Design review of a minibinder against bacterial 2-C-methyl-D-erythritol 2,4-cyclodiphosphate synthase

Target sequence: MRIGTGYDVHRLTEDRKLILGGVEIPYEKGLLGHSDADVLLHAIMDALLGAAALGDIGRHFPDTDEAYKGASSMKLLERVGELVARELYVISNIDATVIAQRPKLAPYIEEMRDNVAGALGIRKDQVNIKATTEEGLGFTGSGQGIAAQAAACLETIANYSYEPRLEQERESGGPGCASCSGCPRQSGQ

Starting binder sequence: SRAMREIAEFLRLAAQTLQNLAFPLTRFVEEGEITEEEGIEKMREVAEKIEREFEKLLRRLEREQ

Modelled complex:
């Protein structure tokens, strides 16, 4: 089992669309950024990449990369899904929180869940999305920005075939590794 | 048996890995991001990684008999 987390924040500004979880939400302001500024999807992507130890969104999709110029954050999420699968990871679940004072997000949560699950090819019950406020405190509570945080859990088939010889060779000081799986002759005891 | 349960769990995760890869690759081919040949090659690469991991599992289980 592997766990990763992600966090992202964008400033609210006039004359921008508000897009969260791939849903365009009616509001007087939207999120400022180079792309569609989908802060929720960015947090989810970083959680997935973090759980896979693949770095972060900025390393995989730098703003200067012509291959992804104009690509939506939903498209980048599909790409992250490919990246983690190629490393032999399976998504167990995703849990995410949008931190926004306004607008109310409850009417859009189910579509966000559908969009994320659809992009990753997983079931809707593997994706939870929730919204909360900061009780009027800080930049989110004052309506200056929206933040998102996410956690992702991955499984790997390598858990069944792992051979820990390299780590044990580094610690070559003795057989005192009491909790080490894969120790010779420790099976069945 | 525990050995047979480990094989079953490996195969479940392997199938999910292949499915989770095939889904985005299908969309990338349909959208013209990669060719069909490129998509199949990526699937083959992961299938070969899975095969190697499965052989490691089987060898471990054989040593534990």
């Amino acid at each position: 089992m592997r766990i990763g987390t992600g966090y992202d924040v964008h400033r609210l500004t006039e004359d921008r669309k508000l897009i969260l979880g791939g849903v365009e939400i009616p509001y007087e302001k939207g999120l400022l950024g180079h792309s569609d500024a989908d802060v929720l999807l960015h947090a989810i992507m970083d959680a997935l990449l973090g759980a896979a130890a693949l770095g972060d969104i900025g390393r995989h999709f730098p703003d200067t990369d012509e291959a992804y110029k104009g690509a939506s954050s939903m498209k980048l999420l599909e790409r992250v899904g490919e990246l983690v699968a190629r490393e032999l990871y399976v998504i167990s679940n995703i849990d995410a929180t949008v931190i926004a004072q306004r607008p109310k997000l409850a009417p859009y949560i189910e579509e966000m869940r559908d969009n994320v699950a659809g992009a990753l090819g997983i079931r809707k019950d593997q994706v939870n999305i929730k919204a909360t406020t900061e009780e009027g405190l800080g930049f989110t509570g004052s309506g200056q920005g929206i933040a998102a945080q996410a956690a992702a859990c991955l499984e790997t088939i390598a858990n069944y075939s792992y051979e820990p010889r390299l780590e044990q060779e580094r610690e070559s000081g003795g057989p005192g590794c009491a909790s080490c799986s894969g120790c010779p002759r420790q099976s069945g005891q | 048996s525990r050995a047979m349960r480990e094989i079953a769990e490996f195969l479940r995760l392997a199938a999910q890995t292949l499915q989770n890869l095939a889904f985005p690759l299908t969309r990338f081919v349909e959208e013209g991001e990669i060719t069909e040949e490129e998509g199949i090659e990526k699937m083959r690469e992961v299938a070969e990684k899975i095969e190697r991991e499965f052989e490691k599992l089987l060898r471990r289980l054989e040593r534990e008999q």

All structures and binding effects described here were computed by structure prediction, and none was measured in a laboratory.

E31R, in the binder's first helix, outperformed the starting design in silico by a wide margin and became the running best. E31 had formed a salt bridge with target K75 but sat near the like charge of target E78. Arginine paired with E78 instead, so turning a repulsion into an attraction probably drove the gain. Binder R27 also gained a hydrogen bond to the backbone of target G118.

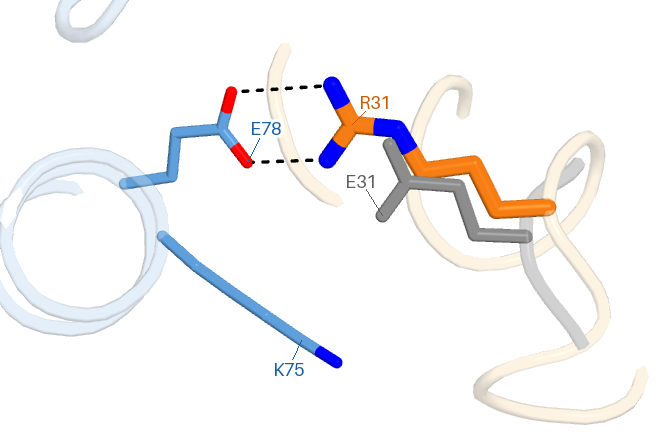
E31R beside target K75 and E78, with the old side chain gray, the new one orange and target residues blue. The close-ups each come from a single predicted structure, whose polar contacts are dashed; a bond that most other predictions lack is treated as absent in the text.

L25I+E45V underperformed the running best badly in silico. Binder L25, in the first helix, had rested against target E82, and E45, in the second, had paired with target R86. The binder adopted a different pose, in which I25 only grazed target L88 and V45 lay against it. Either lost contact could have unsettled the original placement.

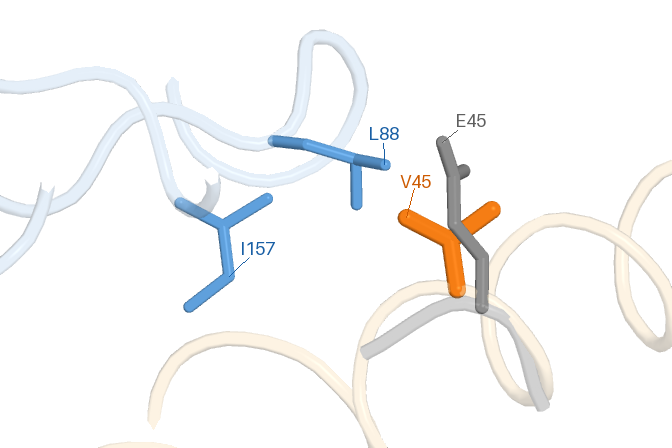
E45V with target L88 and I157, the old binder overlaid on the new pose.

R12H+A14S, both in the first helix, also underperformed heavily in silico. Histidine lost the faint contact R12 had made with target E155, while serine brushed target I157 just as alanine had. Such marginal contacts hardly explained the drop, although packing against target Y160, L120 and E82 was lost elsewhere. Both new residues favor helices less than the old ones, which may have contributed.

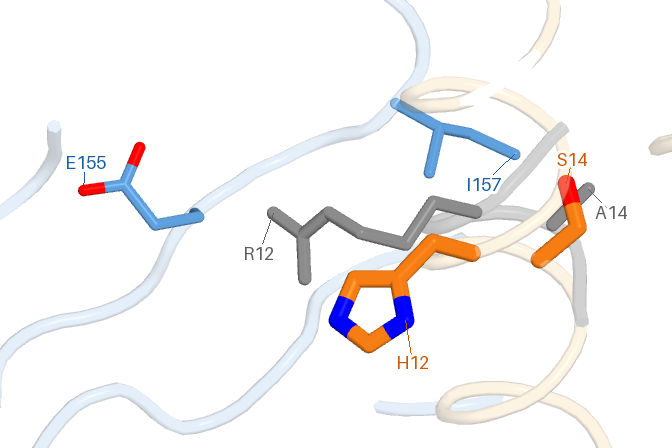
R12H and A14S with target E155 and I157.

R60Y, late in the second helix, underperformed the running best in silico. Arginine had donated a hydrogen bond to the backbone of target Y160, whereas tyrosine leaned on target R165. Binder E6, E9 and L13 also lost hold of Y160, suggesting that the bond had helped keep that residue against the binder.

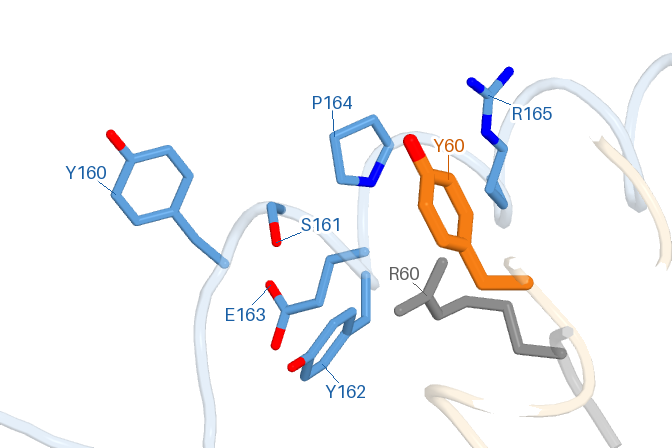
R60Y with target Y160 through R165.

With F10Y+L13F, the variant underperformed by a large margin in silico. In the first helix, F10 had contacted target I157, and L13 had contacted target E155 and Y160. The variant could not be placed on the target with confidence, so its contacts were unknown. Enlarging both side chains may have crowded this patch.

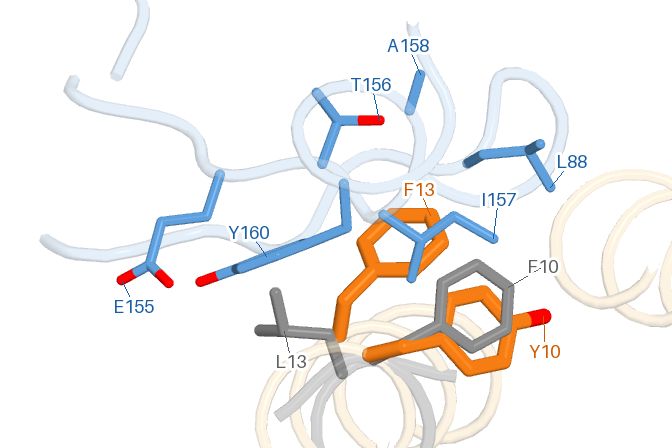
F10Y and L13F near target E155, I157 and Y160, the variant overlaid on the earlier design's pose.

P24F strongly outperformed the running best in silico and was carried forward alongside E31R. Proline, within the first helix, had touched only target E82. Phenylalanine spread across target E78, G81, E82 and L120. Glycine leaves room on a helix surface, and the ring probably filled that space while burying itself against the leucine. Removing proline may also have steadied the binder's helix.

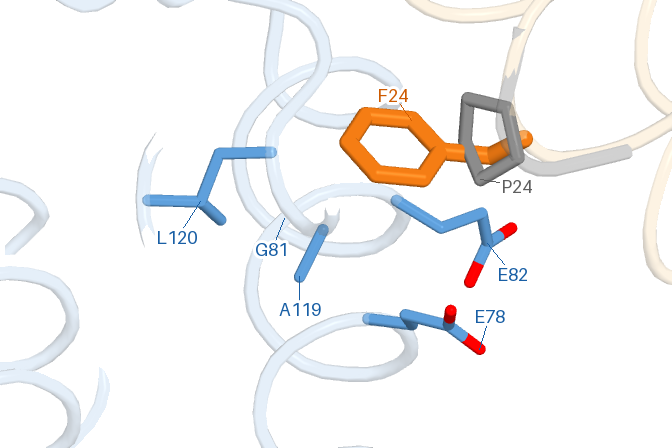
P24F with target E78, G81, E82, A119 and L120.

In silico, L57E underperformed the running best. This second-helix leucine had lain against target Y160 and S161, while glutamate made no lasting contact. Binder E6, E9 and L13 again came away from Y160. A charged group was probably a poor substitute for a nonpolar surface beside the tyrosine.

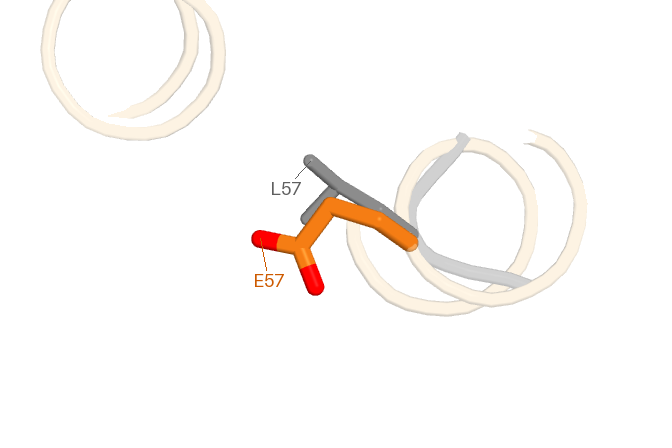
L57E, the old binder overlaid on the new pose, with no target residue near enough to draw.

R27L, in the first helix, matched the running best in silico and was not kept. Leucine gave up the salt bridge to target E78 and the hydrogen bond to the G118 backbone, and simply nestled against E78. That packing may have compensated, or binder R31 may already have satisfied the glutamate's charge.

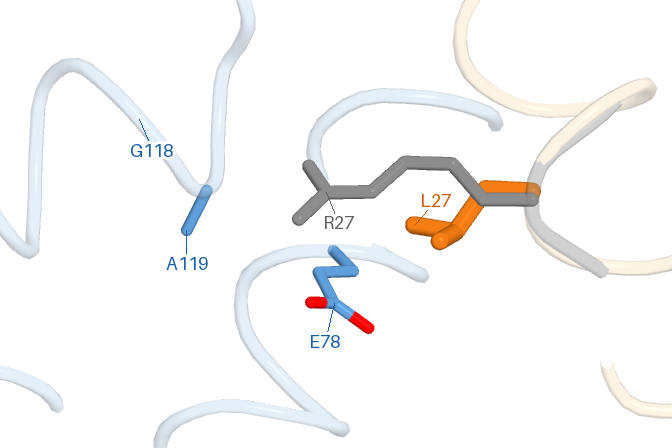
R27L with target E78, G118 and A119.

E33Q, in the loop between the binder's helices, made no appreciable difference in silico and was set aside. The glutamate's salt bridges to target K75 and R79 disappeared, and glutamine found no regular partner. Ion pairs exposed to water often contribute little, which could explain the tolerance.

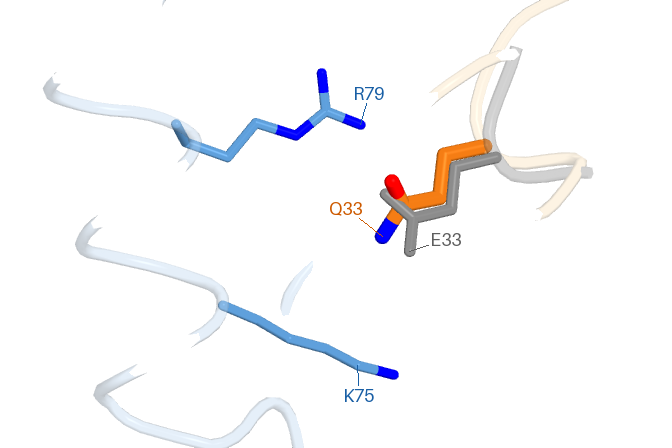
E33Q with target K75 and R79.

K56R performed on a par with the running best in silico and was not adopted. The second-helix lysine had rested on target S161, and arginine only skimmed S161 and E163. The charge was unchanged and no salt bridge formed, consistent with a peripheral role.

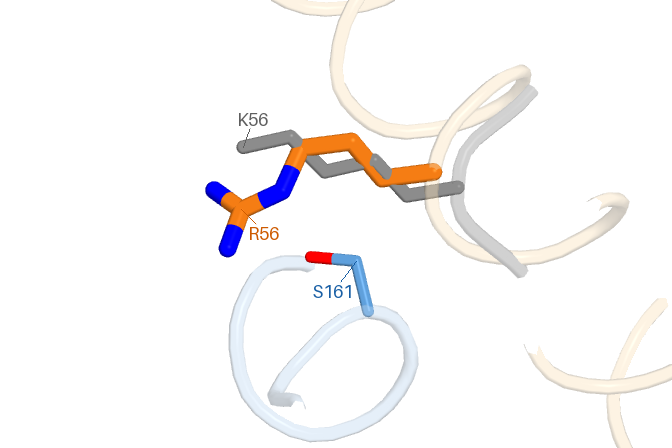
K56R with target S161.

E64V likewise left performance in silico about level, and E64 stayed. Neither side chain, at the tip of the second helix, engaged the target consistently, so there was apparently little to gain or lose.

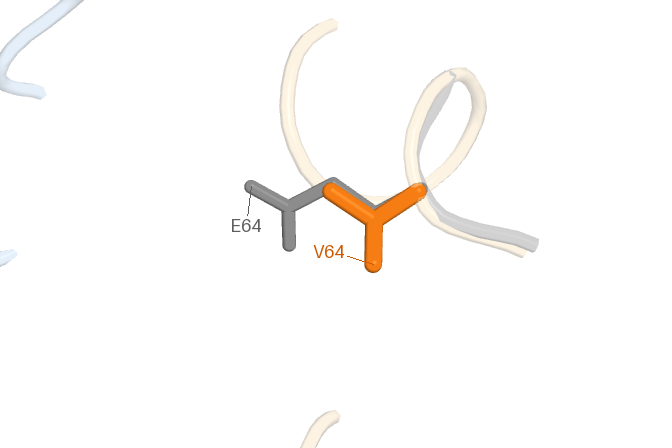
E64V, the old binder overlaid on the new pose, with no target residue near enough to draw.

F28R, in the first helix, tied with the running best in silico and was not retained. Phenylalanine had covered target E78, R79 and E82. Arginine still lay along R79 and E82 and added a salt bridge to E82, but brought positive charge near R79. Those effects may have cancelled.

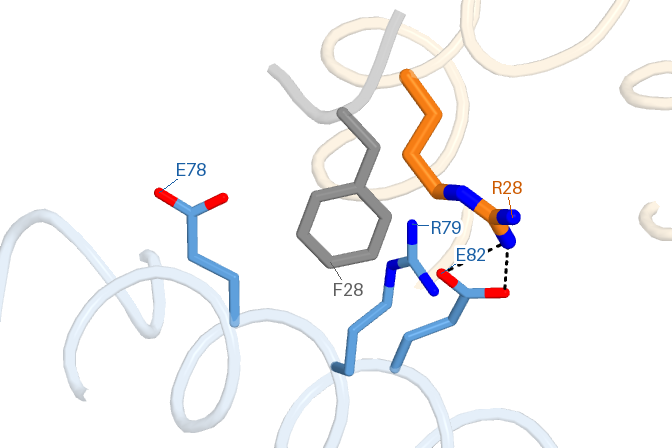
F28R with target E78, R79 and E82.

E6R+F10Y, early in the first helix, underperformed in silico. Binder E6 had leaned on target Y160, which arginine scarcely reached, while Y10 preserved the contacts of F10 with target I157 and Y160. Binder K56 lost target S161, and R60 lost its bond to the Y160 backbone. F10Y had now appeared in two losing variants, but never alone, so its share was uncertain.

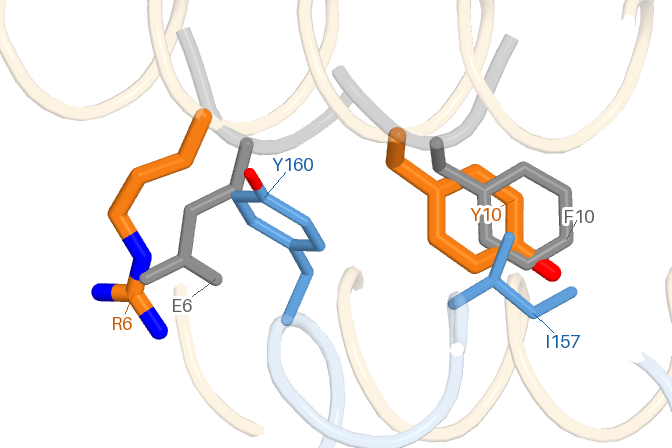
E6R and F10Y with target I157 and Y160.

R27L+K49R came out even with the running best in silico and was not carried forward. L27 again traded polar bonds for packing against target E78. In the second helix, R49 reproduced the lysine's hydrogen bond to the target R86 backbone, salt bridge to E87 and contact with L88. Since R27L alone had been neutral, either basic residue appeared to serve at position 49.

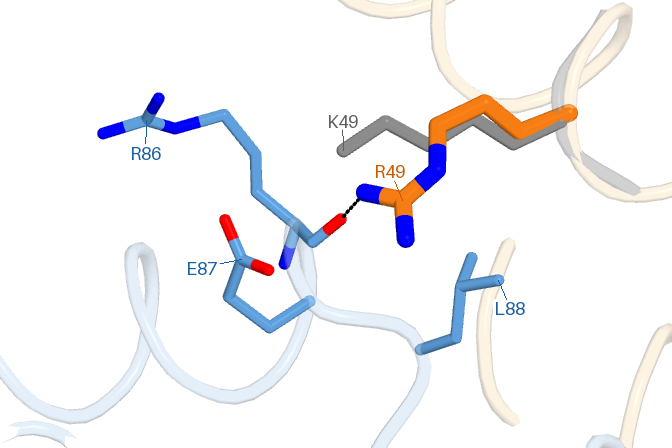
K49R with target R86, E87 and L88.

F28A underperformed the running best in silico. Alanine fell short of target E78, R79 and E82, and new contacts from binder F24 and R27 did not make up for it. Given that arginine had been tolerated, the position seemed to need reach across R79 and E82 more than an aromatic ring.

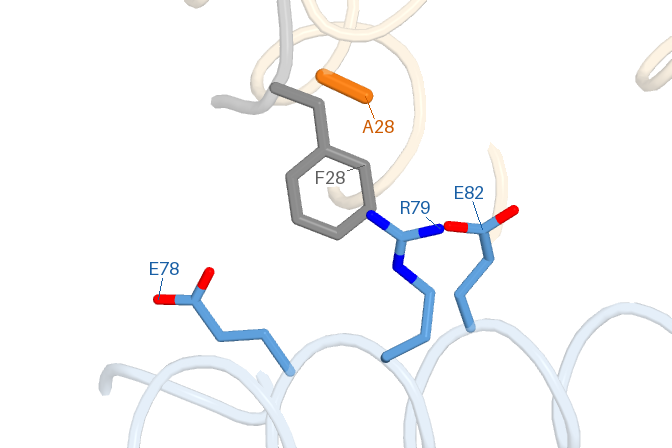
F28A with target E78, R79 and E82.

T17I+V46T outperformed the running best in silico and replaced it, joining E31R and P24F. In the first helix, T17 had touched only target L88, whereas isoleucine reached L88, V90 and I157. In the second, V46 had rested on target R86, while threonine merely brushed A85, R86 and L88. Binder L13 and I50 also gained contacts with I157 and L88, respectively. Fuller coverage of this hydrophobic patch was a plausible cause, though neither edit was tested alone.

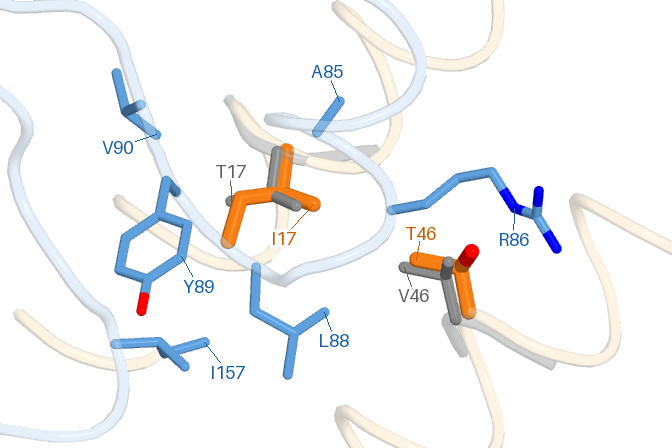
T17I and V46T with target A85, R86, L88, V90 and I157.

F23Q+F28W, both in the first helix, underperformed in silico. F23 had lain on target L120 and G121, but glutamine only grazed G121. Tryptophan kept the contacts of F28 and added a hydrogen bond to target E78, yet binder L21 and L25 lost target A85 and E82. Lost nonpolar contact at position 23, extra bulk at 28, or both could have been responsible.

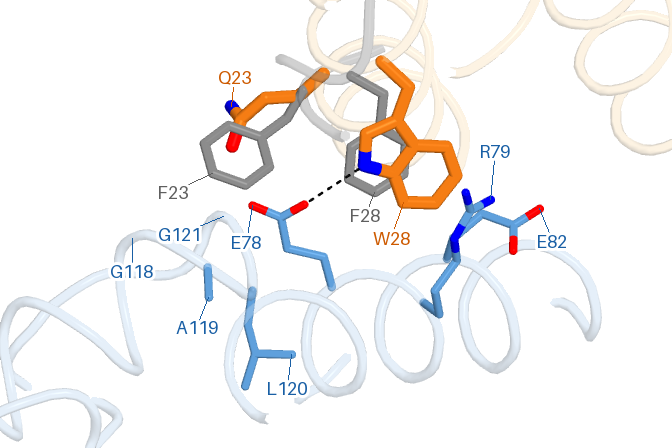
F23Q and F28W with target E78, R79, E82, L120 and G121.

The variant F28L+R60K underperformed in silico as well. Leucine retained only target R79, giving up E78 and E82, while lysine preserved the hydrogen bond to the target Y160 backbone and the contact with E163. The shorter reach at position 28 would fit the alanine result, although the edits were not separated.

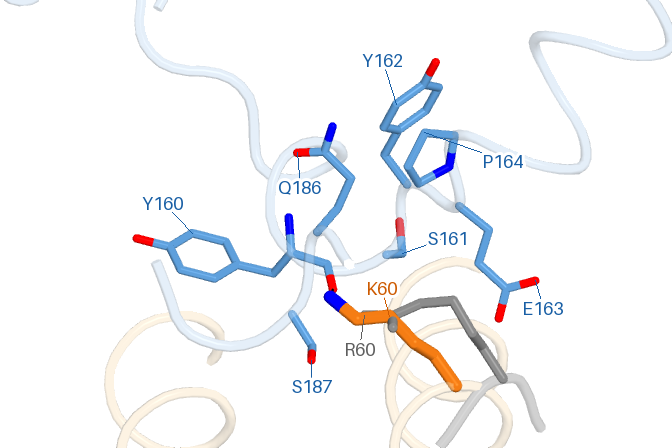
R60K with target Y160 through P164, Q186 and S187.

The best design overall carried T17I+P24F+E31R+V46T. It far outperformed the starting design in silico, and its interface was predicted with confidence.

Final binder sequence: SRAMREIAEFLRLAAQILQNLAFFLTRFVERGEITEEEGIEKMRETAEKIEREFEKLLRRLEREQ

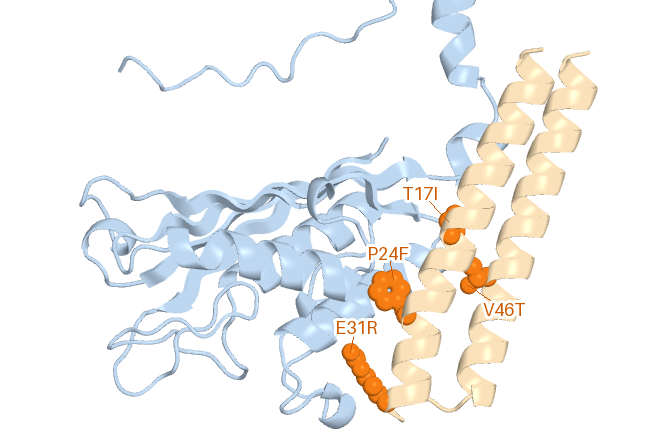
The final complex, with the target pale blue, the binder pale orange and side chains that differ from the start as orange spheres.

Along the target helix bearing E78 and E82, the predictions favored phenylalanine at binder position 24, covering G81 and reaching L120, and arginine at 31, pairing with E78. Position 28 did best with phenylalanine or arginine spanning target R79 and E82. On the patch formed by target L88, V90 and I157, they favored isoleucine at 17, tested only together with threonine at 46. Around target Y160, they favored leucine at 57 and a basic side chain at 60 bonding to the backbone. Binder F10, L13, F23 and L25 also lined the interface and appeared worth keeping, though each was changed only in combination. Positions 27, 33, 49, 56 and 64 tolerated the edits tried.

The predictions argued against an acidic residue at 31 beside target E78, a short side chain at 28, glutamate at 57, tyrosine at 60, and enlarging 10 and 13 together. Variants that loosened the binder's hold on target Y160 consistently underperformed in silico.